Biochemist: What is the starting design, and how does it sit?

Structural biologist: It is a 70-residue minibinder with no reliable pose on its target, a Roadblock/LC7 domain-containing protein from an unclassified Mesorhizobium. All structures and outcomes here are computed, and none has been measured.

Biochemist: So the target sequence is: MTISSSGGHAAGSTSSTEIDIKQRPELLELLGIRSIVHPDGDDATITLRTSNGPIGLSVSLSQIAAADIEIRNTAILMHYRQSMKKDAGVRAFDDLLRTAVSPAETDVYVDGDTGDRLFVLRFADDRLPLVVRQSPEKLAAILQDVADISRRTAN

And the starting binder, our first reference, is: SDEDEFSEEEKKQFAEFFEDFLDDLLESLREAIEKARKDGKLTEKALFQLLAIFFAVEYQMQSPYDRVQN

Here is the predicted structure of the unmutated complex.
């Protein structure tokens, strides 16, 4: 087992030998999460229930968006590693795919300054739209790759 | 130190998985476009809807790939 550095900083000053012993693990167990969106919509309070009591976090919209990406990445990597343990390879990933949410609507916009495409996927539930920017060069490359179907299909 | 979260072997294995996943996704995109074309239903809107889904999945998988490799 690789010993993980928490990336945390030693918090604050300490004045007692009791602290030098480091009897407590650095990790807390997450038992639940709740949120309250403030009326202006610019921030929210996230309450984490942990094995050592509740922790309140104030988050901006940009901060919660970044956290969402990191949590999604973590979930994907957890499923990947479980798939590798099961020898079946893809079964755990298939279970994830069965729960996928289809977009209710898609739109595309062109950034007039760059020519980039902005693909917008909107969902029927309350999740934020997914916006993906794609360069005209990458779009052309994908379209060419699709047009070269015989190379991929013949195998 | 933080001991690398992913070993060099794991990084290679994930890269192979990532490439295989994107190849399968591209093949699925191709098949969907071909079917729409054969059915006479390949409009510009339909094509962009399929591309939007493809790019969204590619984008969402690129993020964990970058985290693993870096």

What happens with F21Y, R30Y and F55Y?

Structural biologist: The old helical residues have no dependable contacts. The variant underperforms in silico and still finds no settled pose, leaving the cause unclear.

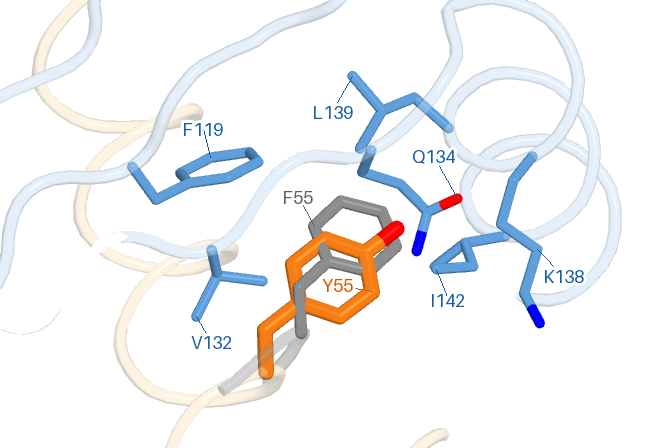
F55Y near target F119, V132 and I142, with the old side chain gray, the new one orange and target residues blue. Dashes in these pictures mark polar contacts in a single prediction; only those that persist from model to model count as bonds in the text.

Biochemist: And R67K alone?

Structural biologist: R67, in the binder's second helix, has no known partner. Computed binding goes down. Lysine keeps the charge, but without a trustworthy pose there is no structural explanation.

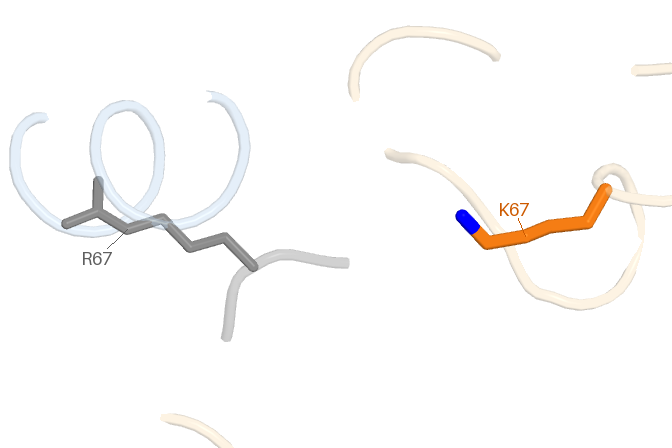
R67K, with the old binder laid onto the new pose and no target residue close enough to draw.

Biochemist: What about Q13E, A56G and P64A?

Structural biologist: Q13 lies in the first helix, the others in the second, all without defined contacts. This is a better predicted binder and becomes the reference. A pose emerges: E13 grazes target Y80, G56 skims target L121, L130 and V132, and A64 rests on target I76 and L77, its backbone hydrogen-bonding to N73. Removing proline may steady the helix, though the credit is shared.

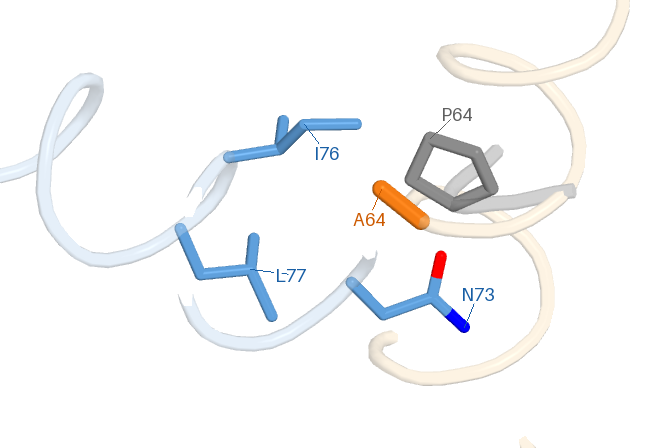
P64A beside target N73, I76 and L77.

Biochemist: How do L25F, Q49L and S63T fare?

Structural biologist: L25 brushes target D94 and R98, Q49 brushes target T106, and S63 hydrogen-bonds to target N73. The variant scores far below the reference. The pose becomes uncertain, perhaps through added bulk.

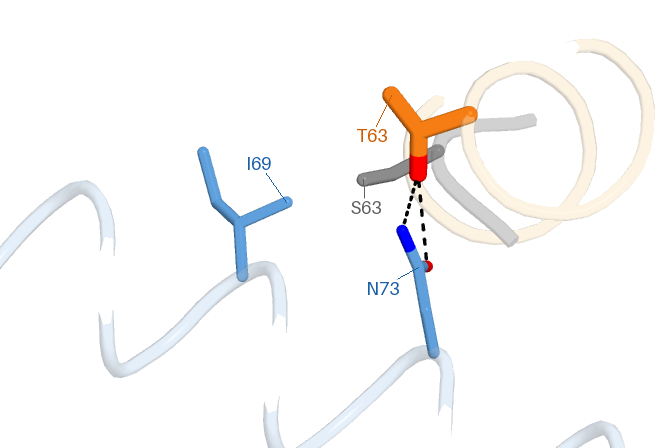
S63T near target I69 and N73.

Biochemist: And E34S, F54M and G56M?

Structural biologist: E34 hydrogen-bonds to target S150, F54 lies against target I142, and G56 faces the target's strands. Computed binding drops sharply. No reliable pose survives; methionine may need more room than position 56 offers.

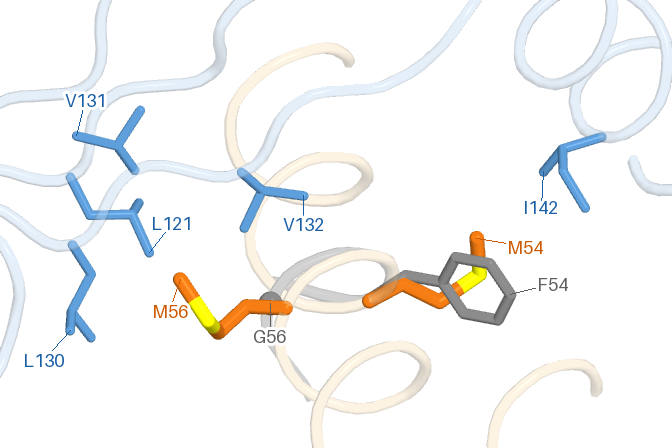
G56M and F54M with target L121, L130, V132 and I142.

Biochemist: What do D24N, S28A and F48N do?

Structural biologist: D24 and S28 lightly touch the target around R91, while F48 covers target V108 and F119. The variant outperforms in silico and is the new reference. N24 meets target F93, A28 has no steady partner, and N48 retains V108. Binder L26 and L29 gain target I149 and V146, though salt bridges to target D145 and K138 go. Nonpolar packing may outweigh those losses.

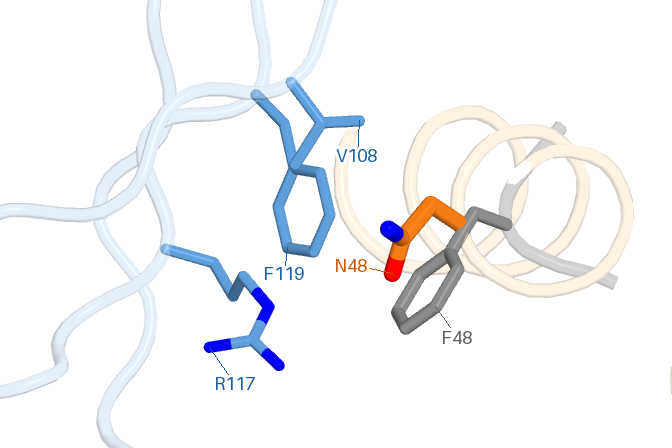
F48N near target V108, R117 and F119.

Biochemist: What about E3Q, F21I and Q49S?

Structural biologist: E3, in a loop, grazes target R24; F21 presses on target F93, L96 and L97; Q49 skims target T106. The result is far inferior by the score. S49 gains a hydrogen bond to T106, but Q3 loses contact and I21 loses L97. Isoleucine may lack the ring's reach.

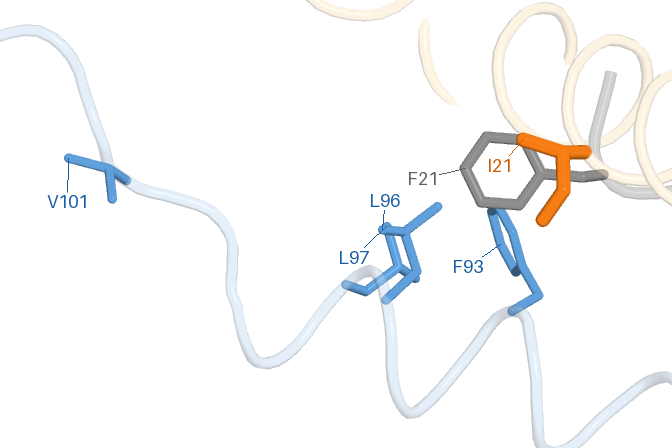
F21I with target F93, L96 and L97.

Biochemist: And E3F, E34D and A52V?

Structural biologist: E3 brushes target R24, E34 now lacks a steady partner, and A52 nestles against target T106 and F119. This is a much poorer predicted binder. F3 makes no lasting contact, D34 grazes target S150, and V52 adds target L121. Binder V57 loses target L97, so the branched V52 may displace the helix.

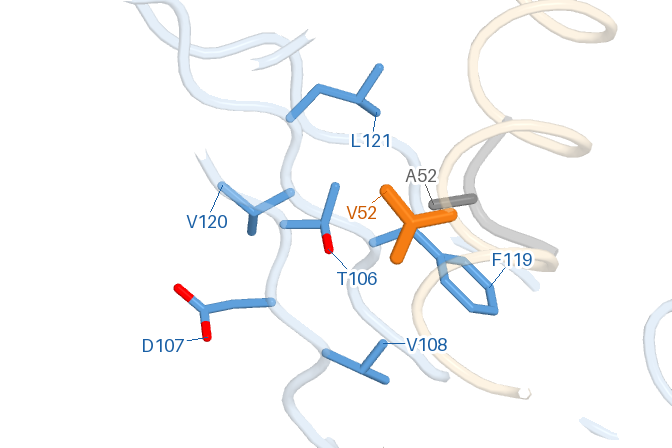
A52V against target T106, F119 and L121.

Biochemist: What does R30A do by itself?

Structural biologist: R30, in the first helix, lies on target V146 and I149. Computed binding goes up, and the reference takes on A30. Alanine keeps both contacts, and binder I33 gains V146, though some packing on target M84 and L96 goes. A small, uncharged residue probably suits this nonpolar patch better.

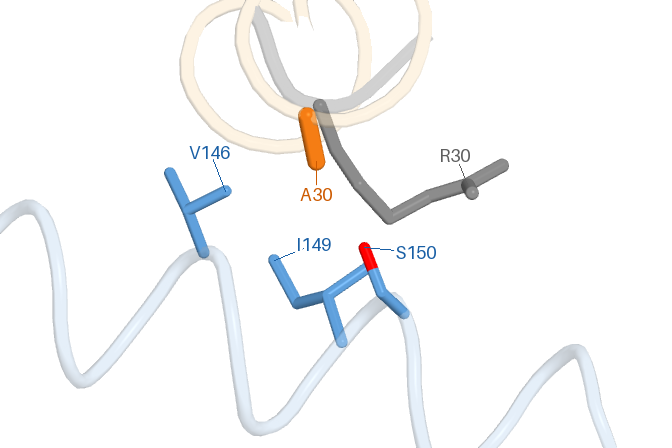
R30A beside target V146, I149 and S150.

Biochemist: How about D4G, L26K and S63N?

Structural biologist: Loop residue D4 has no steady partner, L26 contacts target D145 and I149, and S63 hydrogen-bonds to target N73. The variant scores below the reference. G4 stays free, K26 forms a salt bridge with D145 but loses I149, and N63 loses the hydrogen bond. The new charge pair apparently cannot compensate.

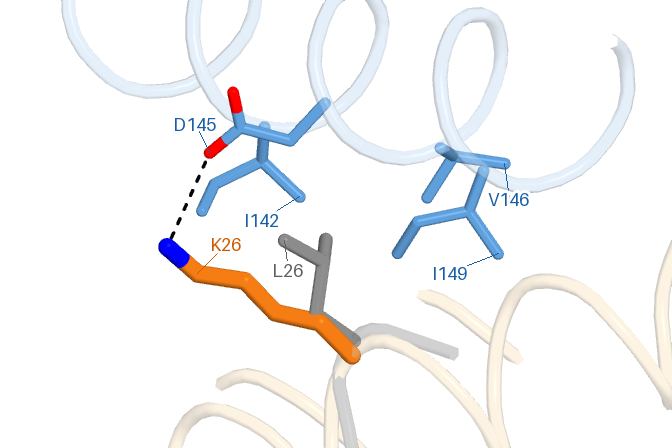
L26K near target D145 and I149.

Biochemist: And F17V, A30F and G56Y?

Structural biologist: F17 sits against target Y80, F93 and L97, A30 against target V146 and I149, and G56 just reaches the strands. The variant underperforms badly in silico. V17 loses L97. F30 and Y56 touch more of the target, yet binder I33, A52 and V57 lose contacts, suggesting that the rings prop the helices away.

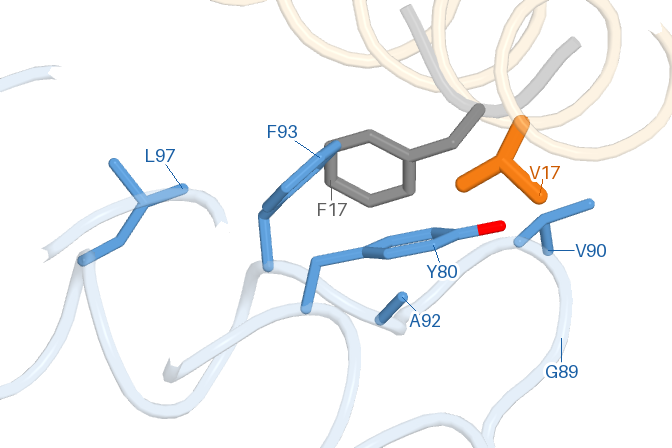
F17V with target Y80, F93 and L97.

Biochemist: What happens with L26M, L29H and Y59S?

Structural biologist: L26 touches target D145 and I149, L29 target V146, and Y59 target L130 and V132. Computed binding falls steeply. M26 trades D145 for I142, H29 loses contact, and S59 keeps only V132. Polar replacements probably cover these greasy surfaces poorly.

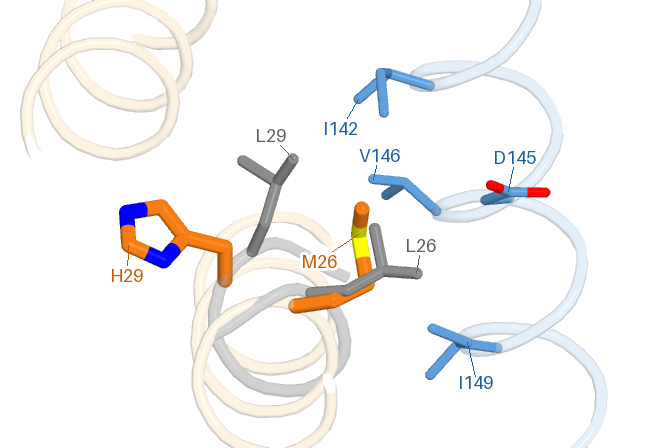
L26M and L29H near target I142, V146 and I149.

Biochemist: And E13Y, E27K and L29E?

Structural biologist: E13 grazes target Y80 and M84, E27 grazes target I149, and L29 rests on target V146. This is a poorer predicted binder. Y13 packs more fully and K27 changes little, but E29 hardly reaches V146, and binder V57 and Q60 lose target V101. As with histidine, position 29 seems ill suited to polarity.

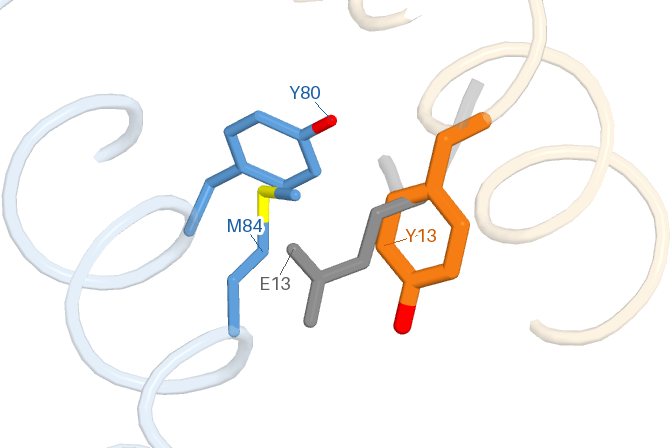
E13Y beside target Y80 and M84.

Biochemist: What about D23E, N24V and Q60Y?

Structural biologist: D23 and N24 have no steady partners in this reference; Q60 touches target V101 and L130 and hydrogen-bonds to the V101 backbone. The variant is superior by the score and becomes the reference. E23 remains free, V24 meets target V90, R91 and D94, and Y60 gives up the hydrogen bond but adds target R72 and I76. Binder F17, D20 and F21 also gain V90. Broader packing is the likely benefit.

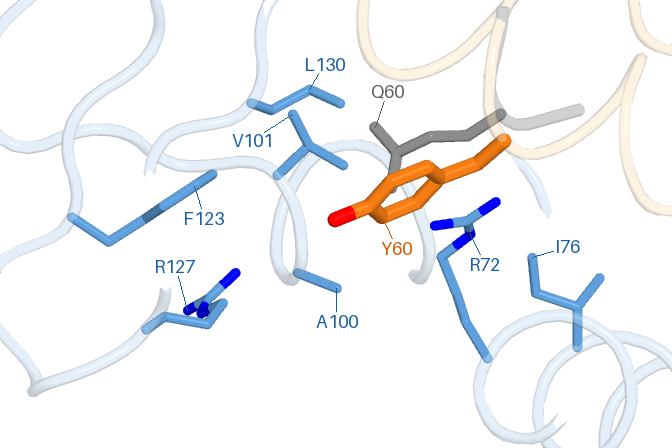
Q60Y among target R72, I76, V101 and L130.

Biochemist: How do D20T, L26N and A52Q fare?

Structural biologist: D20 contacts target V90, L26 target D145 and I149, and A52 target T106, F119 and L121. The design scores far below the reference, with no dependable pose. Glutamine, like valine, may crowd position 52, though the other substitutions could contribute.

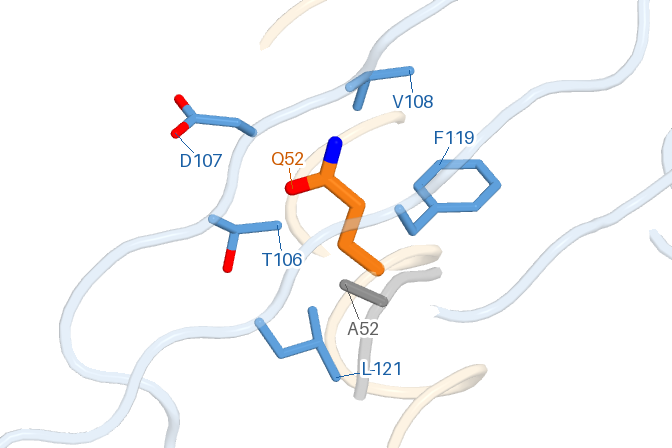
A52Q near target T106, F119 and L121.

Biochemist: And F17W, L51P and E58D?

Structural biologist: F17 touches target Y80, M84, V90 and F93; L51 target F119, L139 and L143; and E58 forms a salt bridge with target K138. Computed binding goes far down, and the pose is again uncertain. Proline plausibly disrupts the second helix, but its effect is not isolated.

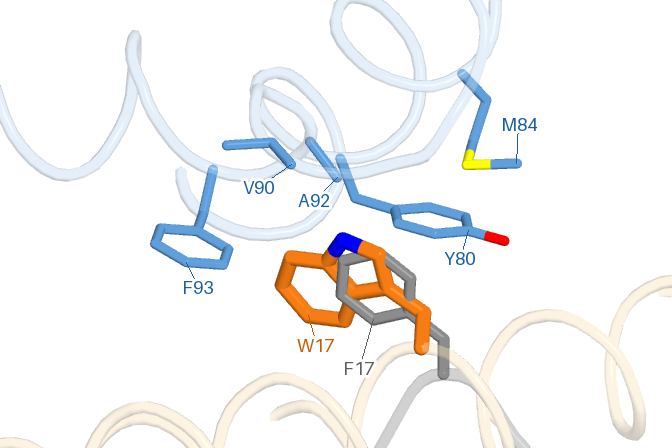
F17W with target Y80, M84, V90 and F93.

Biochemist: Which design comes out best?

Structural biologist: The one from the D23E, N24V and Q60Y round, which also keeps Q13E, S28A, R30A, F48N, A56G and P64A. It scores far above the start and has a confidently predicted interface.

Its sequence is: SDEDEFSEEEKKEFAEFFEDFLEVLLEALAEAIEKARKDGKLTEKALNQLLAIFFGVEYYMQSAYDRVQN

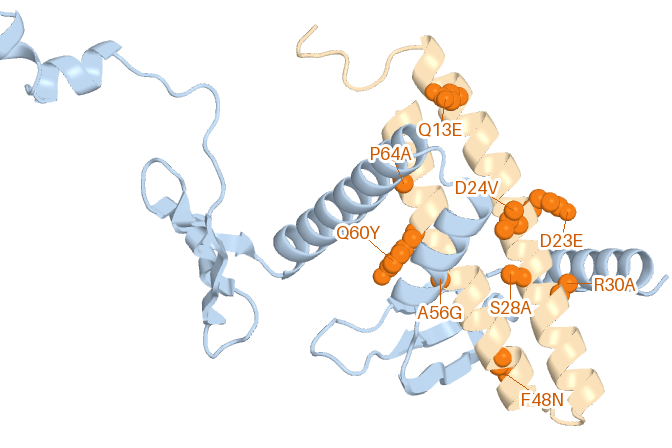
The final complex, target pale blue and binder pale orange, with side chains that differ from the start as orange spheres.

Biochemist: So what does this target want?

Structural biologist: The predictions favor broad nonpolar packing from both binder helices. In the first, that means F17 and F21 around target F93, V24 on target V90, and L26, L29 and a small A30 along target V146 and I149. In the second, L51, F54 and F55 cover the region of target F119, L139 and I142, while Y59 and Y60 meet target L130. Small residues suit binder positions 52, 56 and 64. Polar contacts complete the interface: binder S63 with target N73, and binder E10, E58 and R67 with target R81, K138 and E70, respectively.

The predictions disfavor bulk at binder positions 30, 52 and 56, polar residues at 26 and 29, smaller replacements for the interface aromatics at 17, 21 and 59, and proline within the second helix. Most substitutions come in groups, so these preferences are inferences; only R30A improves the prediction in isolation.